The target is a DUF302 domain-containing protein from Bacteroidota.

Target sequence: MFIENTSKYDFTETAQRLNDAVLAGGWTLLAIHDLKDTLHKKGFEVLPVRVFEVCKGSLSVKMLERDKERLFSSLMPCRVSVYETSQGVTKISRLNAAIMAKEYGGIVEEVMGAAFEQMEMILEPLIIKQ

Starting nanobody, numbered sequentially along the chain: QVQLQESGGGLVQAGGSLRLSCAGSGRGSKLVFAAWFRQAPGKEREFVSSINMDDGSTVYRDSVKGRFTIARDNAANAVYLQMNSLKPEDTAVYYCAAEDEATGRIYWGQGTQVTVSS

Here is the predicted structure of the unmutated complex.
Amino acid sequence: MFIENTSKYDFTETAQRLNDAVLAGGWTLLAIHDLKDTLHKKGFEVLPVRVFEVCKGSLSVKMLERDKERLFSSLMPCRVSVYETSQGVTKISRLNAAIMAKEYGGIVEEVMGAAFEQMEMILEPLIIKQ
Amino acid sequence: QVQLQESGGGLVQAGGSLRLSCAGSGRGSKLVFAAWFRQAPGKEREFVSSINMDDGSTVYRDSVKGRFTIARDNAANAVYLQMNSLKPEDTAVYYCAAEDEATGRIYWGQGTQVTVSS
């Protein structure tokens, strides 16, 4: 299930504050995908959208130490999307993987639950809560 | 699991200062990330400030930036919030939240009341 919130800030400022908040939270930025720029180079035009791939190493290790849980690596790293709508409003979206992980149980539930909890804390200063 | 104890709240006149403290205790309870949140009556809980206990990097809510300073004391396993130039709108229960290094889960303290009178 996806979660979407309106950002307190415009697109450019949201992207910068997210970058800063991730690092301040002890997470690593593995990649930032500027999808507007990528598609523009291929002859397409879209409104601004940037996808942040982020990782907490101490949690990732727990998911990757045993063979059975490694199948969840296709959901790793965590991704947070920042995009601008046609109304000029900036949104932040992410997957609530903790819901899916709860059905699986065990270390997967523990790790993905912790990762989701931390990411929501990191995002808190950027979002307008409904 | 980590346990968090806030202290330092109270009643203060507008323009005054308070220093909040949050100490972590419990087995293997090294704080790695800590934050202050606040909740005024009838309002949603809101972020105030956070600090990375490892590298010291900080985040502040815009309305407190320049007035509040979050600080760490790794030896004491504690985090502090120095609140200067207090305003009536800063009145709230202030909560400490922190990451438990062992599990990655976020734990919350019980809160400390801050009341700023005009």

All structures and binding outcomes here are computed, and none has been measured.

Trial 1 changes A to G at position 35, a binder CDR1 site with no stable contact with the target. This variant's engagement with the target likely fades sharply. G35 makes no lasting contact either, but binder W108 comes off target M121, and the hydrogen bonds of binder N52 rearrange. Losing the methyl group may loosen the nanobody's own structure beneath its binding face.

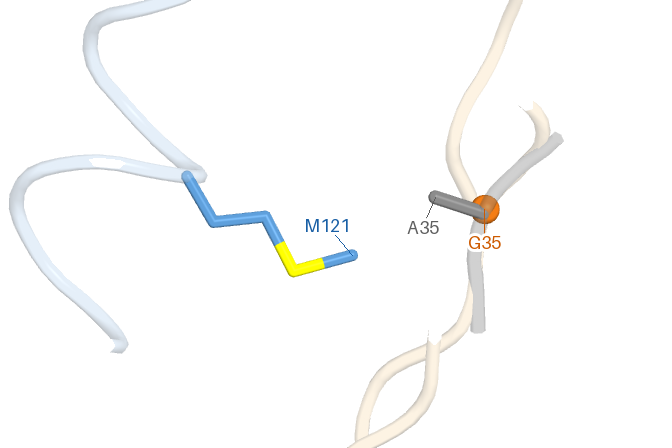
A to G at position 35 near target M121, with the old side chain gray, the new one orange and target residues blue. In every panel, a dashed line is a polar contact in that particular model; the text goes by what most predictions agree on, which may be fewer bonds.

Trial 2 changes K to R at position 30, also in CDR1 and also without a consistent target contact. Against the starting design, the edit is predicted to make a better binder, and it is carried forward. R30 still has no steady partner. Elsewhere, binder R45 moves away from the like charge of target K129, while binder K65 approaches that of target R17. These contacts don't clearly explain the gain.

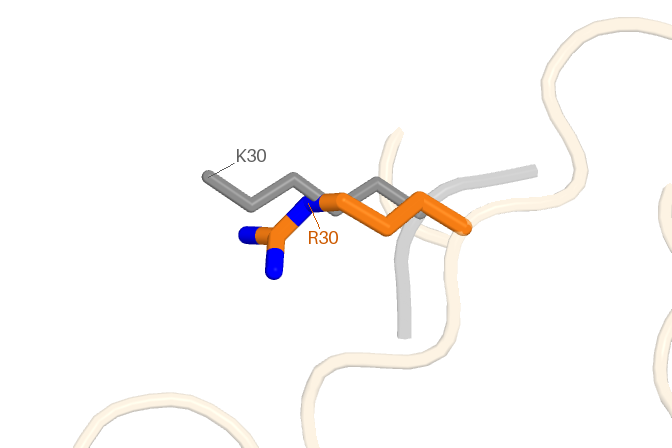
K to R at position 30, with no target residue near enough to draw.

Trial 3 changes A to G at position 102 in CDR3, where the backbone hydrogen-bonds to target K62. The way I read the prediction, this is a non-event for binding, and A102 stays. Glycine makes the same bond, which suggests the methyl group adds little.

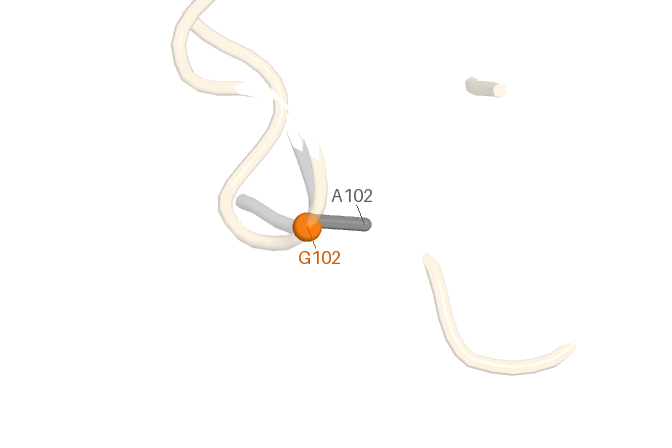
A to G at position 102, with no target residue near enough to draw.

Trial 4 changes S to G at position 57 in CDR2, where serine rests against A24 on a target helix. Placed in the best design so far, the edit shifts predicted binding unfavorably. G57 only grazes A24, although binder N52 now packs there. Removing the side chain probably costs some packing and may make the loop floppier.

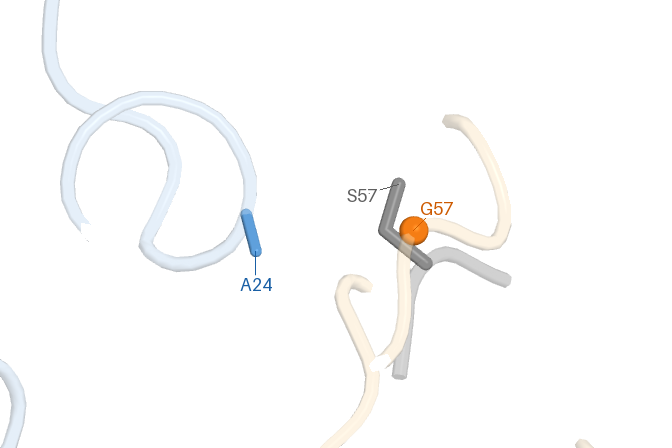
S to G at position 57, beside target A24.

Trial 5 changes E to Q at position 99 in CDR3. The glutamate forms a salt bridge with K56 in a target loop, and both hydrogen-bonds to and packs against target Q118. The variant's engagement likely falls steeply. No reliable bound arrangement emerges, so there are no new contacts to read. Glutamine has nearly the same shape without the charge, so I suspect it gives up the salt bridge and offers nothing in exchange.

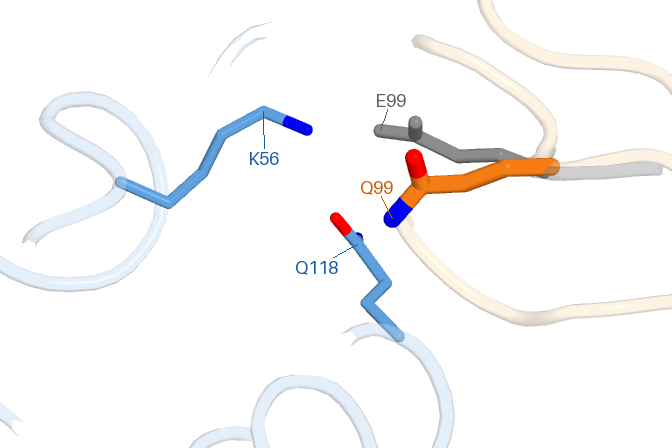
E to Q at position 99, overlaid on the earlier design's pose, with target K56 and Q118.

Trial 6 makes two CDR3 edits, G to Y at position 104 and I to S at position 106. The G104 backbone hydrogen-bonds to target Q118, while I106 makes a backbone hydrogen bond to target E117 and lies against E117, Q118 and M121. The pair is predicted to make a much poorer binder than the best design so far. The variant can't be placed on the target with confidence. Tyrosine could crowd the loop and serine could strip away nonpolar packing, but their effects can't be separated.

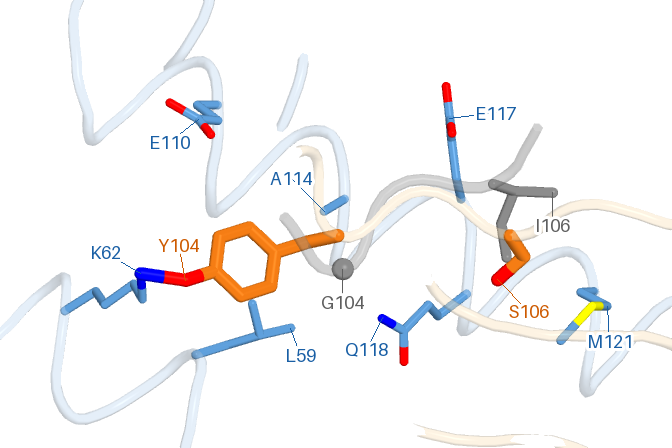
G to Y at position 104 and I to S at position 106, with target residues including E117, Q118 and M121.

Trial 7 combines E to H at position 99 with I to Y at position 106, replacing the partner of target K56 and the side chain lying on target E117, Q118 and M121. As I see it, this is a large predicted loss for binding. The bound pose is uncertain. Histidine lacks the negative charge and tyrosine is much bulkier than isoleucine, so either or both may be responsible.

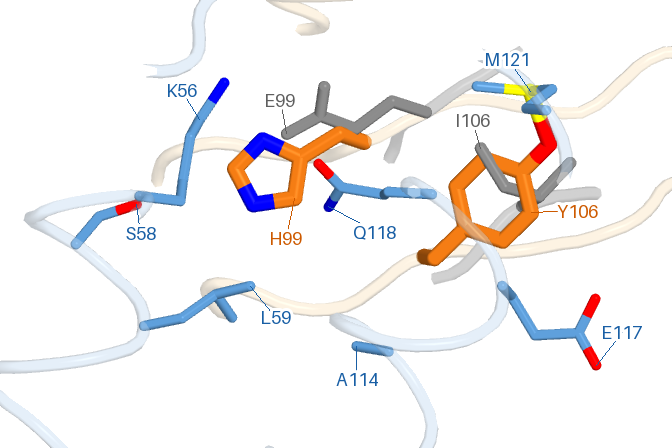
E to H at position 99 and I to Y at position 106, with target residues including K56, E117, Q118 and M121.

Trial 8 starts from those same contacts and changes E to M at position 99 and I to V at position 106. Placed in the best design so far, the pair leaves predicted binding about where it was, and neither edit is kept. M99 trades the salt bridge for packing on target Q118, M121 and I122, and V106 keeps isoleucine's contacts. Binder F37, S57 and V59 lose their packing on target M121, A24 and P125, respectively. The salt bridge therefore seems replaceable, perhaps because methionine's nonpolar contacts compensate while valine preserves a compact, beta-branched shape.

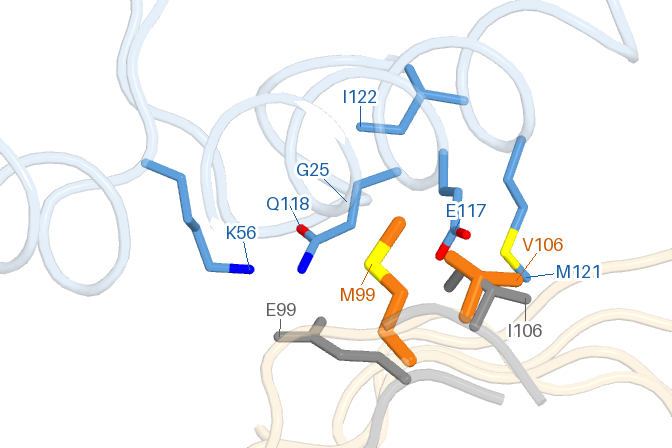
E to M at position 99 and I to V at position 106, with target residues including K56, Q118, M121 and I122.

Trial 9 changes T to P at position 103 and G to R at position 104. In this stretch of CDR3, T103 just brushes target L59, K62 and A114, and G104 has its backbone bond to Q118. Engagement with the target likely fades badly, and no trustworthy pose results. Proline restricts the backbone and replacing glycine removes further freedom, so the loop may struggle to adopt its binding shape. Neither edit can be singled out from this trial.

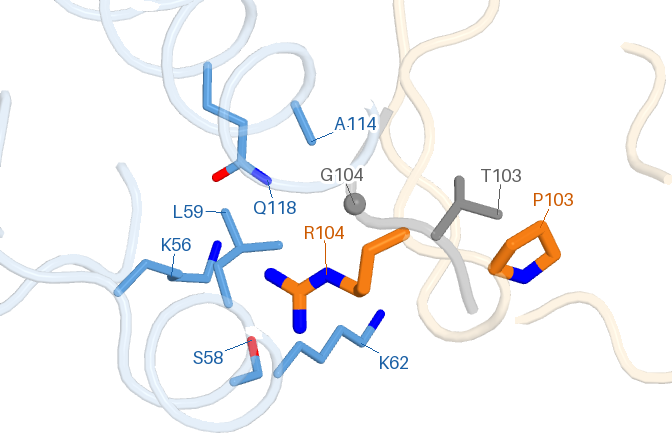
T to P at position 103 and G to R at position 104, overlaid on the earlier design's pose, with target residues including L59, K62, A114 and Q118.

Trial 10 changes I to L at position 106, against target E117, Q118 and M121. Compared with the best design so far, this is predicted to be a far poorer binder. Its placement is too uncertain to give contacts. Leucine has the same size and a similar greasiness but branches one carbon farther out. Since the valine-containing pair is tolerated, I infer that branching next to the backbone matters, either for fit against the helix or for keeping the binder's backbone extended.

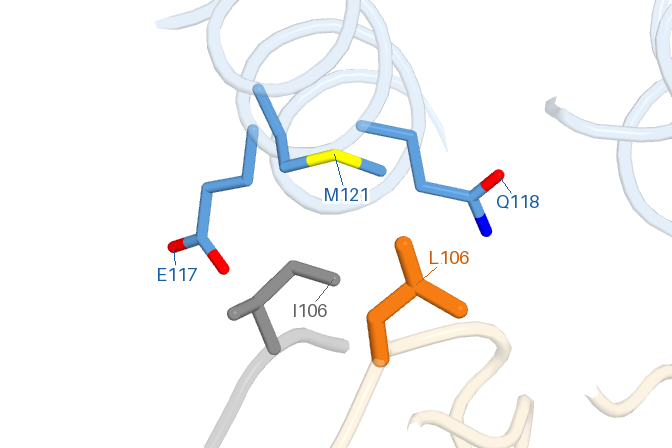
I to L at position 106, with target E117, Q118 and M121.

Trial 11 changes G to R at position 104 alone, where the backbone bonds to target Q118. My reading is a heavy loss for predicted binding. The variant finds no convincing position on the target. Arginine is thus damaging even without the neighboring proline, possibly because the loop needs glycine's small size or unusual backbone angles.

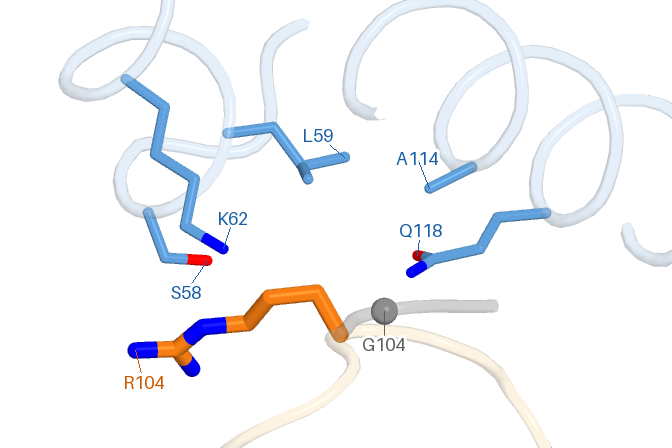
G to R at position 104, with target S58, L59, K62, A114 and Q118.

Trial 12 changes S to R at position 57, the CDR2 residue resting on target A24. Placed in the best design so far, the edit shifts predicted binding favorably, and it is kept alongside R30. R57 lies against both L23 and A24. Binder N52 packs on A24 and moves its hydrogen bond from the backbone of A24 to that of L23, and binder R45 gains a backbone hydrogen bond to target K129. Arginine's long aliphatic stem probably covers helix surface that serine can't reach.

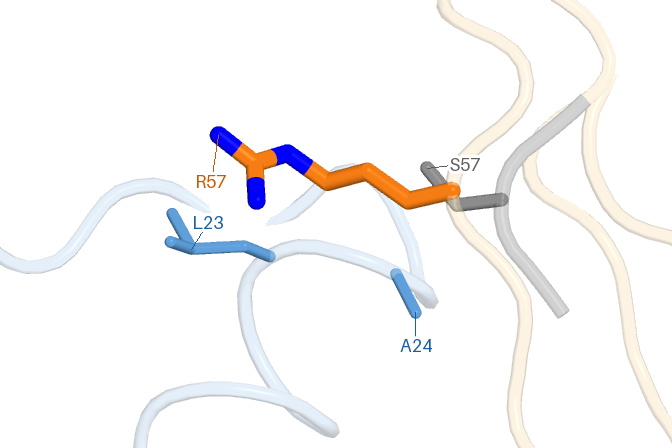
S to R at position 57, with target L23 and A24.

Trial 13 changes I to W at position 106, where isoleucine now packs on target E117 and M121 and retains its backbone bond to E117. This variant's engagement likely weakens greatly. W106 touches E117, Q118 and M121, but the backbone bond is gone. Binder F33 also leaves M121, and binder N52 loses its bond to target L23. The large ring seems to keep the surrounding interface from seating properly.

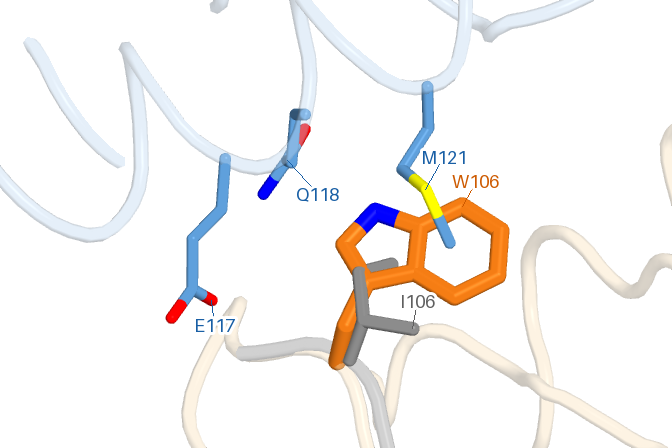
I to W at position 106, with target E117, Q118 and M121.

Trial 14 changes I to V at position 51, a CDR2 residue in only glancing contact with target A24. The variant is predicted to bind about as well as the best design so far, and I51 stays. Valine's contact is just as faint. Binder A97 and I106 pick up packing on target M121 and Q118, respectively, with no evident benefit. This position is probably too peripheral for a small trim to matter.

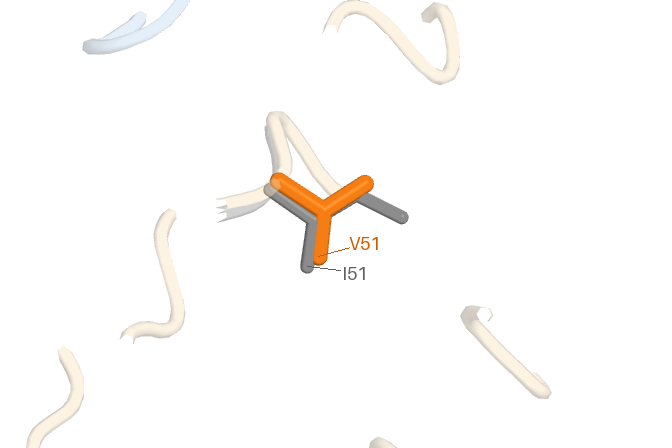
I to V at position 51, with no target residue near enough to draw.

Trial 15 changes F to V at position 33 in CDR1 and A to S at position 102 in CDR3. F33 sits against target A24, G25 and M121, while A102 by now only skims target K62. The way I see it, the pair is a predicted gain for binding, and both edits are carried forward. V33 keeps G25 and M121 but lets go of A24, and S102 still only skims K62. Binder N52 returns its hydrogen bond from L23 to the A24 backbone, and binder W108 comes off M121. Valine may fit more comfortably, or serine may suit the loop's edge, but neither is tested alone.

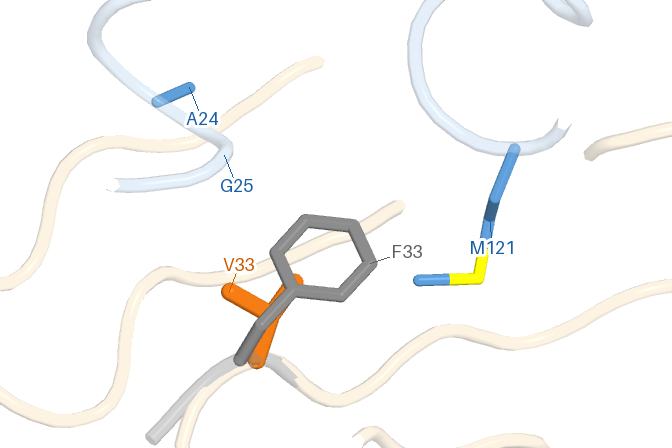
F to V at position 33, with target A24, G25 and M121.

Trial 16 changes G to R at position 104 in this updated design, where glycine still bonds through its backbone to target Q118. The edit shifts predicted binding unfavorably, though less severely than in trial 11. R104 keeps the backbone bond and adds packing on target L59, so the contacts don't explain the loss. Strain from replacing glycine remains plausible, with a cost that depends on the rest of the binder.

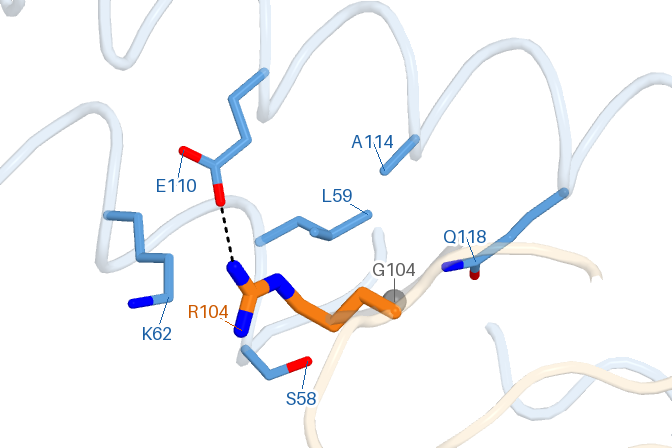
G to R at position 104, with target residues including L59, K62, E110 and Q118.

Trial 17 changes R to D at position 57, where arginine covers target L23 and A24. The variant's engagement likely drops sharply, and no dependable pose is found. Aspartate is short and costly to remove from water, which probably suits this nonpolar patch poorly. Its charge may also be unwelcome near target D20.

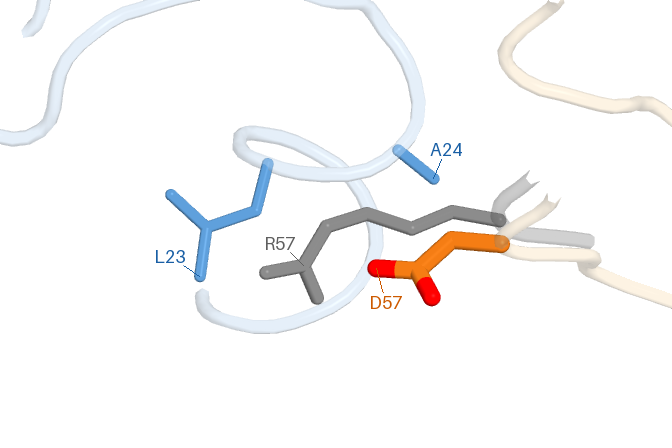
R to D at position 57, with target L23 and A24.

Trial 18 changes V to F at position 59, a framework residue resting on target P125. Against the best design so far, it is predicted to make a much poorer binder. F59 reaches target D20, A21, P125 and L126, and binder F47 and S102 gain backbone bonds to target E124 and K62, respectively. However, F47 stops packing on E124, binder N52 loses its bond to A24, and binder E99 stops packing on Q118. The ring may wedge the surfaces out of register, so touching more of the target need not help.

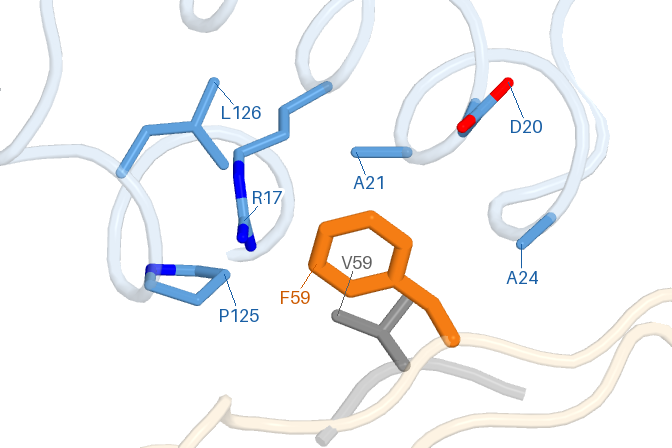
V to F at position 59, with target residues including D20, A21, P125 and L126.

The best design overall comes from trial 15 and is predicted to bind far better than the start. It carries K to R at position 30, F to V at position 33, S to R at position 57 and A to S at position 102.

Final sequence: QVQLQESGGGLVQAGGSLRLSCAGSGRGSRLVVAAWFRQAPGKEREFVSSINMDDGRTVYRDSVKGRFTIARDNAANAVYLQMNSLKPEDTAVYYCAAEDESTGRIYWGQGTQVTVSS

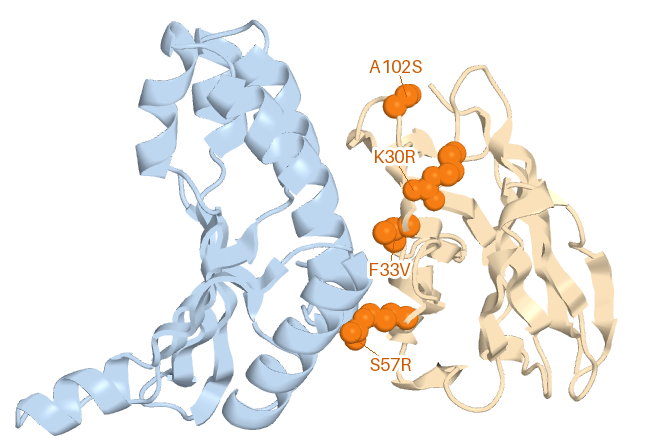
The final complex, with the target pale blue, the binder pale orange and side chains that differ from the start as orange spheres.

The predictions favor a binder whose CDR3 fits closely along the target helix bearing E117, Q118 and M121. Binder G104 and I106 supply backbone hydrogen bonds, and R105 pairs with target E117. Position 104 does best as glycine, and position 106 appears to need a compact, beta-branched, nonpolar side chain. At position 99, glutamate pairs with target K56, and the only tolerated replacement tried is methionine together with V106.

Around that core, the favored design covers target M121, E124 and P125 with nonpolar binder residues V33, F37, F47 and V59. Binder R57 lays a long side chain over target L23 and A24, N52 bonds to the A24 backbone, and D62 engages target Y9 and R17, although F37, F47, N52, D62 and R105 are never varied. Binder R30 helps without steady contact, and V33 and S102 are supported only as a pair.

The predictions argue against glycine at binder positions 35 and 57, aspartate at 57, phenylalanine at 59, glutamine at 99, arginine at 104, and leucine or tryptophan at 106. They favor added reach at position 57 and preserved shape where the fit is already close.